# Mutating a nanobody against very short patch repair endonuclease

The target, very short patch repair endonuclease from Pseudomonadota: MDIFDPIKRSAVMACVRSKNTKPELRVRSYLHRRGLRYVIHDKRLPGNPDIAFPSRRVVVFVHGCFWHGHNCKKGRPPSSRSDYWLHKIEGNRTRDEMAARRLLEMGWDVIVIWECLLSDRCLEEVTMRIREAAIQMPRR

The starting binder, a nanobody: QVQLQESGGGLVQAGGSLRLSCAASGNTYRINYMGWYRQAPGKEREFVAGIFRGSTNYADSVKGRFTISRDNAKNTVYLQMNSLKPEDTAVYYCAAWGSLITFPYWGQGTQVTVSS

This is the structural model for those sequences.
Amino acid sequence: MDIFDPIKRSAVMACVRSKNTKPELRVRSYLHRRGLRYVIHDKRLPGNPDIAFPSRRVVVFVHGCFWHGHNCKKGRPPSSRSDYWLHKIEGNRTRDEMAARRLLEMGWDVIVIWECLLSDRCLEEVTMRIREAAIQMPRR
Amino acid sequence: QVQLQESGGGLVQAGGSLRLSCAASGNTYRINYMGWYRQAPGKEREFVAGIFRGSTNYADSVKGRFTISRDNAKNTVYLQMNSLKPEDTAVYYCAAWGSLITFPYWGQGTQVTVSS
Repeated sequence: MDIFDPIKRSAVMACVRSKNTKPELRVRSYLHRRGLRYVIHDKRLPGNPDIAFPSRRVVVFVHGCFWHGHNCKKGRPPSSRSDYWLHKIEGNRTRDEMAARRLLEMGWDVIVIWECLLSDRCLEEVTMRIREAAIQMPRR
Repeated sequence: QVQLQESGGGLVQAGGSLRLSCAASGNTYRINYMGWYRQAPGKEREFVAGIFRGSTNYADSVKGRFTISRDNAKNTVYLQMNSLKPEDTAVYYCAAWGSLITFPYWGQGTQVTVSS
């Protein structure tokens, strides 16, 4: 009986602490050093994205592979209590997909950085994509 | 890697109709969202219509006039545009996304011009 309470409490605490993760801070530091001004954890946007560039209409999600169910090695659920973890991960995937759909339909570009793919090469490409979005906006 | 190719744009008189097509090729199995967007000169790109696993959504400005549909066998999404207005003049872009994709894919765009 109590086993679900500790796991449920731990999962709730992990969701609350899923902000300011090490991968997220690495991404923010990289973008900041390149002069890109961002907003973090904007509650007004679907999915409360980790990073947002409102003037460019770009959001960046930095996803932990386990919690968001990436198809890599880190995203595999534990063999024990697999029904609990599969349910939690599927809920997160559904939430992520609906948030991304809403953002795309609002005209925003949606970038997803998976922790297992995070590298300087990835960040160079993300930086370029963000800068290109600004070039597409009308100039005065 | 996915490539998107739009077609079907052109010049049409107000009140007329056009049907846009967007063919997806490559590794399309990861795509569960496709949408149409448009950008008029000097304006920001705006959402027109989207389809997510069969569920459709439309911008208010096109509801009742435009219909999005998808042919899964051809990996092609369509935008039927009826009762066209000069305000619909824009470059129309197709976009595709899926949760395992880092960047949405975009087509090159097709011009739609509606004369008054």

The site centers on a target helix bearing E97, A100, R101, L104 and E105, beside a strand that includes V110, I111 and V112. The binder's three CDR loops and nearby framework meet the helix, while CDR3 also runs along the strand. Numbering is sequential along each chain, not by an antibody scheme.

Every structure and binding outcome here is computed, and none is measured. Each variant mutates the binder and is compared with the parent sequence, the best design so far.

## G50N

Q: Is G50N, in CDR2, predicted to strengthen binding?

A: No, predicted binding gets much weaker. Glycine only grazes target E105, whereas asparagine hydrogen-bonds to it. But the binder shifts: its Y33 and N57 stop packing against E105, and its S55 loses a hydrogen bond to target R101. There is probably too little room for the added side chain.

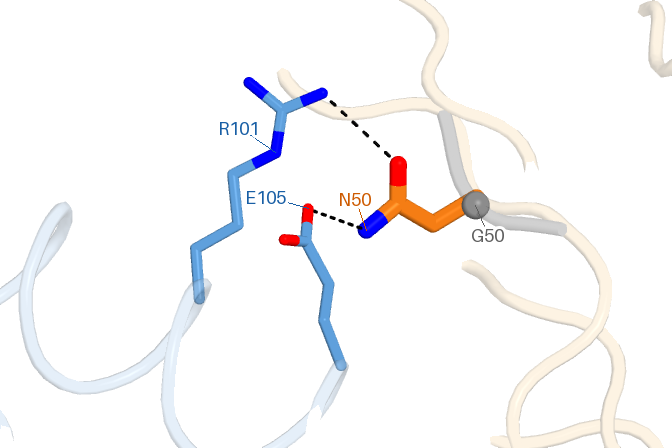
G50N near target R101 and E105, with the old side chain gray, the new one orange and target residues blue. In every panel, a dashed line is a polar contact in that particular model; only those that persist from model to model count as bonds in the text.

## F52Y

Q: For modelled binding, is F52Y, in CDR2, an upgrade or a downgrade?

A: An upgrade. Phenylalanine lies against target E97 and R101. Tyrosine keeps both contacts, reaches target M98 and hydrogen-bonds to E97, whose carboxylate is a natural partner for a hydroxyl. Elsewhere, binder Y33 gains a hydrogen bond to target E105, while binder P104 leaves target V110. F52Y joins the parent sequence.

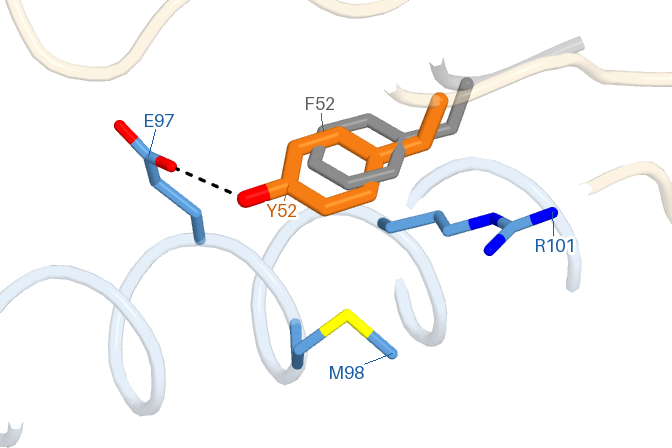
F52Y beside target E97, M98 and R101.

## Y52T

Q: Would ordering Y52T be expected to give me a better binder?

A: No, the prediction is a far worse one. Threonine retains only the packing against target R101, giving up E97 and M98. It too has a hydroxyl, but seems too short to deliver it or cover the helix as a ring does.

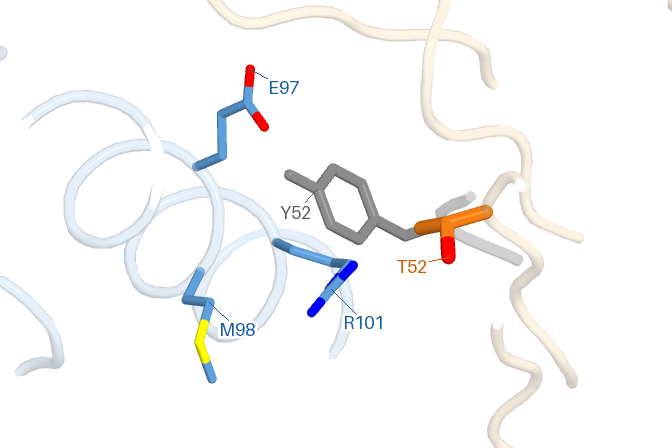
Y52T with target E97, M98 and R101.

## R53K

Q: True or false: relative to the parent sequence, R53K in CDR2 would favor predicted binding.

A: False; predicted binding is about the same. Both long, positive side chains form a salt bridge with target E97, which probably makes them interchangeable here. The parent keeps arginine.

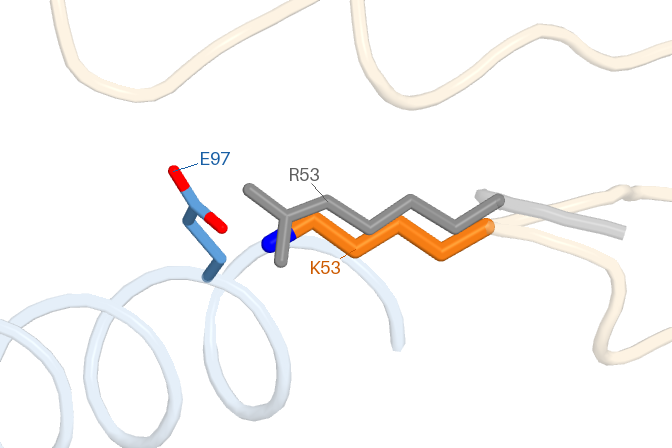
R53K next to target E97.

## W97V

Q: Does W97V, in CDR3, hurt modelled binding?

A: Yes, badly. Tryptophan rests on target E97, A100 and L104; with valine, no reliable placement of the binder emerges. Valine is hydrophobic, but may be too short to reach this patch.

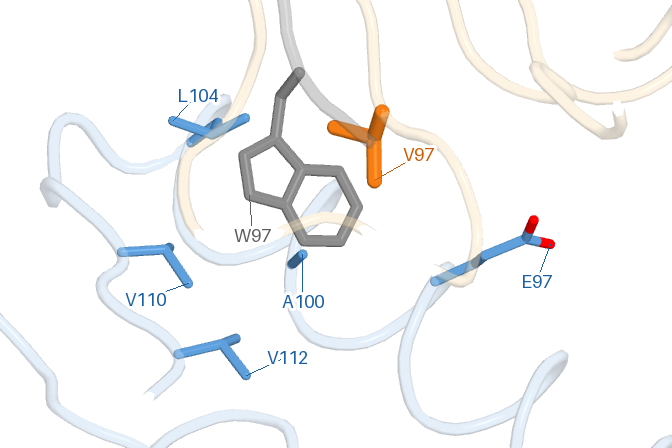
W97V with target E97, A100, L104, V110 and V112.

## W97L

Q: Is W97L predicted to strengthen binding?

A: Yes, it strengthens predicted binding. Leucine keeps tryptophan's contacts with target A100 and L104 and trades E97 for R101. Binder R30 now forms salt bridges with target E90 and E97, although it also nears the like-charged target R93. Binder Y33, Y37 and S55 each give up a contact. Leucine may cover the nonpolar patch while leaving E97 more accessible to charged partners. The parent sequence now carries F52Y+W97L.

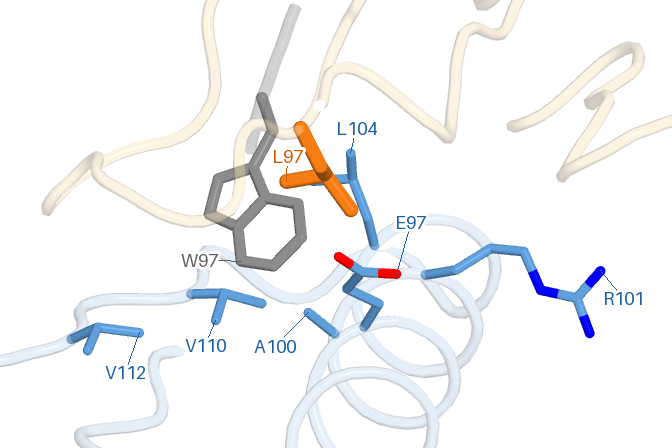
W97L among target E97, A100, R101, L104, V110 and V112.

## N32G

Q: For modelled binding, is N32G, in CDR1, an upgrade or a downgrade?

A: A large downgrade. Asparagine hydrogen-bonds to target E97, while glycine makes no lasting contact. Losing that bond is a likely cause, and glycine may also loosen the loop.

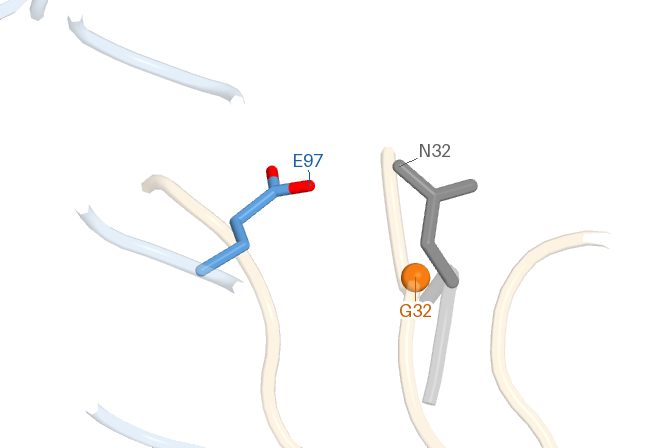
N32G near target E97.

## T102A

Q: Would ordering T102A, in CDR3, be expected to give me a better binder?

A: No, a much worse one, by prediction. Threonine holds the backbone of target V112 twice, through its own backbone and its side chain. Alanine keeps only the backbone bond, suggesting that the hydroxyl helps fasten CDR3 to the strand.

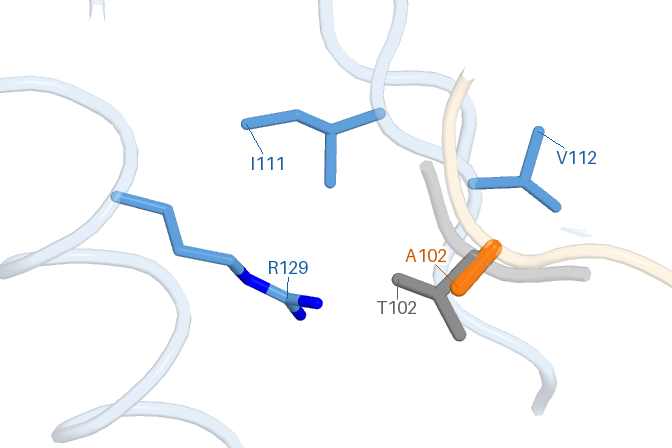
T102A alongside target I111, V112 and R129.

## P104E

Q: True or false: P104E, in CDR3, would favor predicted binding.

A: False; it strongly disfavors it. Binder P104 nestles against target L104 and V110, and the glutamate variant cannot be placed with confidence. A charge is probably unwelcome against these nonpolar residues, and the loop also loses proline's rigidity.

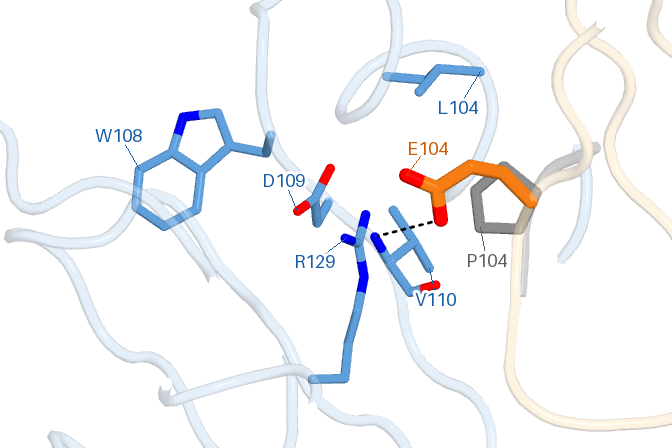
P104E with target L104, W108, D109, V110 and R129.

## Y33F

Q: Does Y33F, in CDR1, hurt modelled binding?

A: Yes, severely. Tyrosine lies against target R101 and E105 and hydrogen-bonds to E105. Phenylalanine lacks only the hydroxyl, yet the predicted complex becomes uncertain, which points to that group as an anchor.

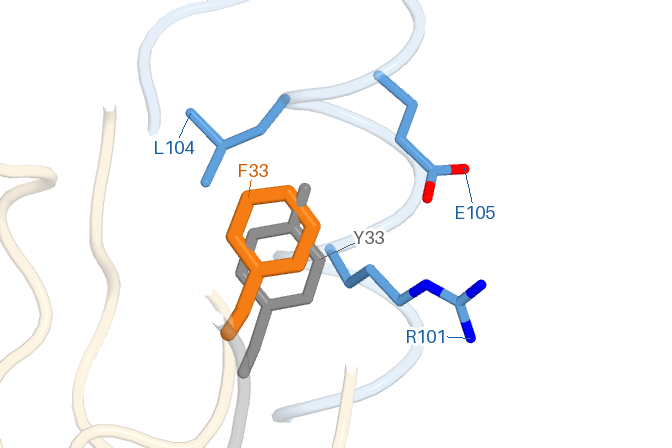
Y33F near target R101, L104 and E105.

## R53F

Q: Is R53F predicted to strengthen binding?

A: No, predicted binding gets far weaker. In the current parent, arginine forms salt bridges with both target E90 and E97. Phenylalanine yields no dependable binding arrangement, perhaps because a bulky nonpolar ring fits poorly beside these acids.

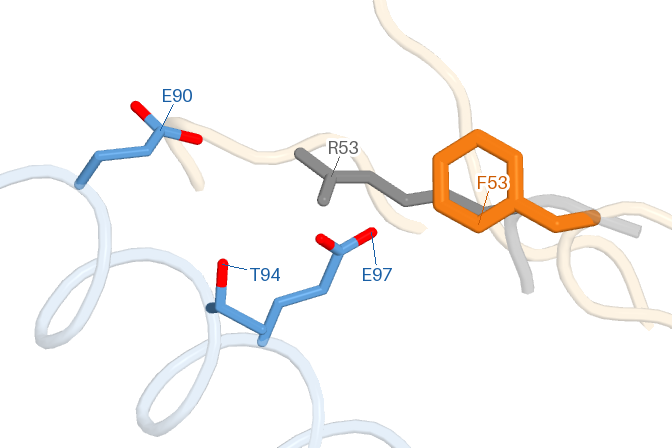
R53F with target E90, T94 and E97.

## R53K with L97 in place

Q: For modelled binding, is R53K an upgrade or a downgrade now that the parent carries W97L?

A: Neither; a sideways move. Lysine only brushes target T94 and E97, without either of arginine's salt bridges. The contacts do not explain the tie, but it suggests that those particular bridges are dispensable. Arginine stays.

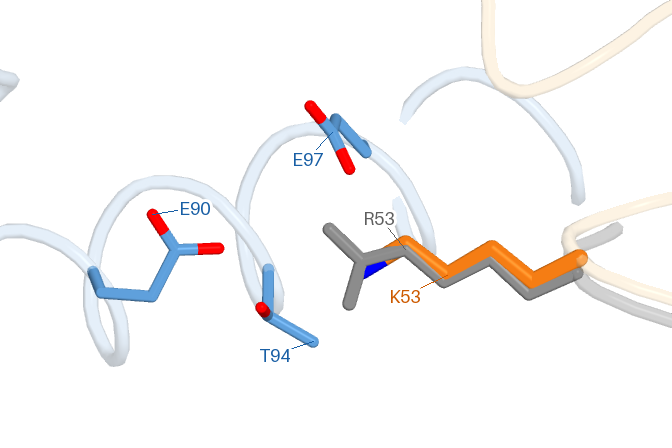
R53K near target E90, T94 and E97.

## L97F

Q: Would ordering L97F be expected to give me a better binder?

A: No, it is predicted to be roughly equivalent. Phenylalanine keeps target A100 and L104 and exchanges R101 for V110. Binder Y33, Y37 and S55 regain their lost contacts, while binder W106 leaves target L104. These changes seem to balance, and the parent keeps leucine.

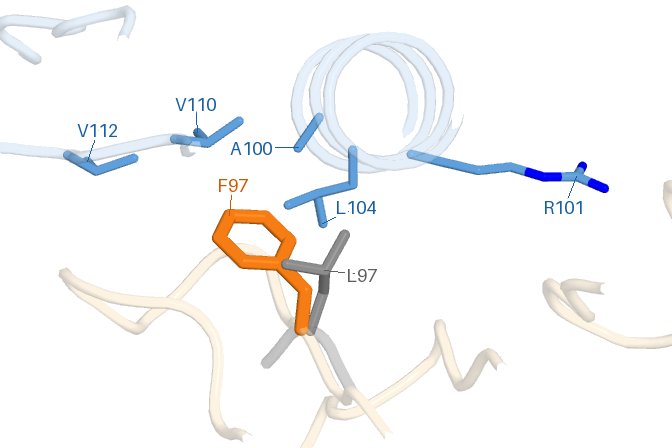
L97F among target A100, R101, L104, V110 and V112.

## Y33G

Q: True or false: Y33G would favor predicted binding.

A: False; it heavily disfavors it. Glycine removes both the ring that lies on target R101 and E105 and the hydroxyl that bonds to E105. As with phenylalanine, no trustworthy complex emerges, consistent with a need for the whole tyrosine.

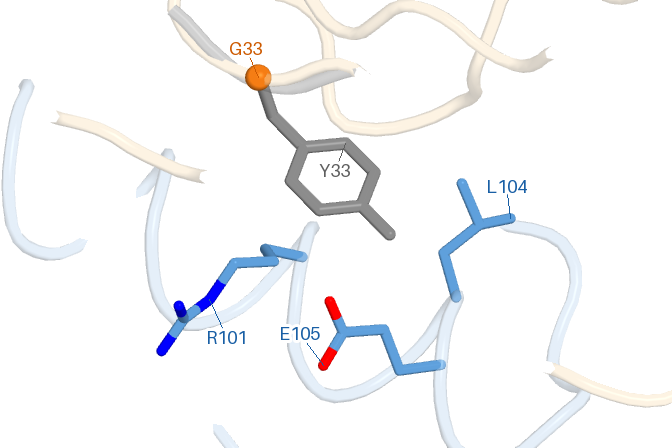
Y33G laid onto the parent's pose, with target R101, L104 and E105.

## Y52F

Q: Does reverting with Y52F hurt modelled binding?

A: Yes, it hurts. Phenylalanine preserves all of tyrosine's packing against target E97, M98 and R101, losing only the hydrogen bond to E97. That bond therefore appears to account for tyrosine's advantage.

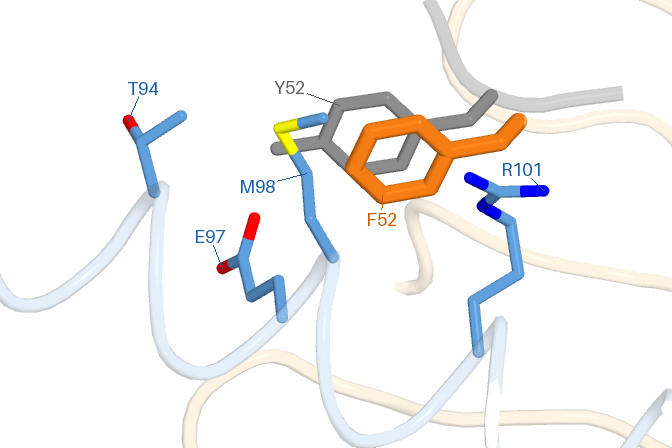
Y52F beside target T94, E97, M98 and R101.

## L97M

Q: Is L97M predicted to strengthen binding?

A: No, predicted binding falls sharply. Methionine keeps target L104 and reaches V110, but leaves A100 and R101. Binder R30 loses both salt bridges, and binder W106 comes off target L104. Tryptophan, leucine and phenylalanine all cover target A100, so the flexible methionine may be settling in the wrong part of the patch.

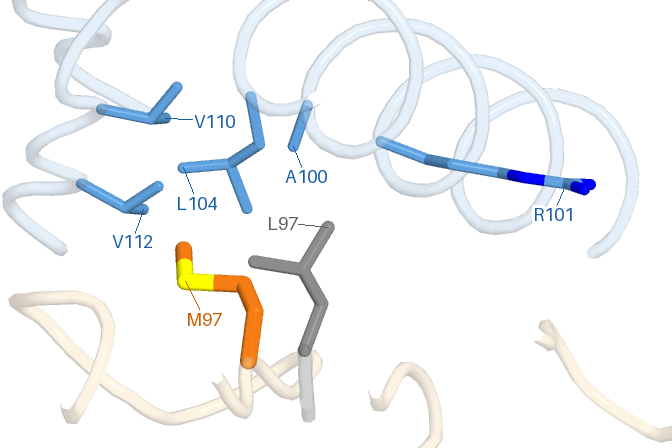
L97M with target A100, R101, L104, V110 and V112.

## Y52W

Q: For modelled binding, is Y52W an upgrade or a downgrade?

A: Neither; it comes out about level. Like tyrosine, tryptophan covers target E97, M98 and R101 and hydrogen-bonds to E97, presumably through its ring NH. An added contact with target T94 brings no clear benefit, so tyrosine stays.

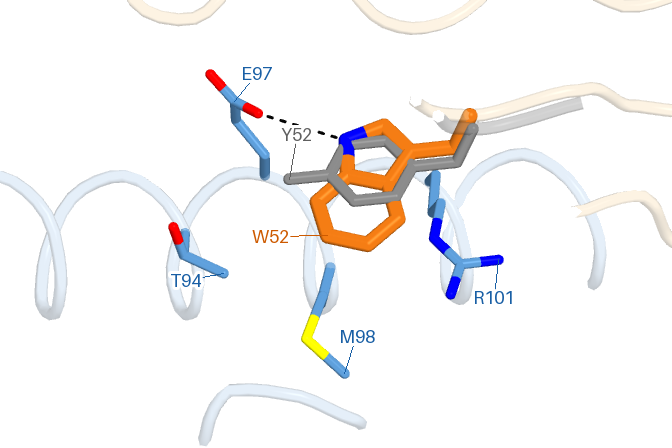
Y52W against target T94, E97, M98 and R101.

## The final design

The best design overall carries F52Y+W97L, has a confidently modelled interface and is predicted to bind better than the start.

Its sequence: QVQLQESGGGLVQAGGSLRLSCAASGNTYRINYMGWYRQAPGKEREFVAGIYRGSTNYADSVKGRFTISRDNAKNTVYLQMNSLKPEDTAVYYCAALGSLITFPYWGQGTQVTVSS

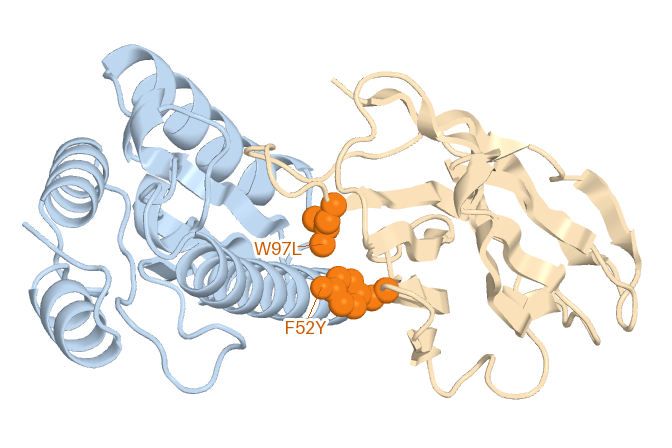
The whole final complex, with the target pale blue, the binder pale orange and the side chains that differ from the start as orange spheres.

## What this target wants

The predictions favor hydrogen-bond donors aimed at the helix's glutamates. Target E97 is served by binder N32 and by a donor-bearing ring, tyrosine or tryptophan, at binder position 52. Target E105 is best served by keeping binder Y33, hydroxyl included. Binder position 53 accepts arginine or lysine near target E90 and E97, an acidic pair that binder R30 also engages.

For the nonpolar patch at target A100 and L104, the predictions favor leucine or phenylalanine at binder position 97. Along the strand, they favor keeping binder T102 bonded to target V112 and binder P104 against target V110.

On the binder, they advise against asparagine in place of G50, stripping the donors from 32, 33, 52 or 102, a short side chain at 52, phenylalanine at 53, valine or methionine at 97, and glutamate at 104.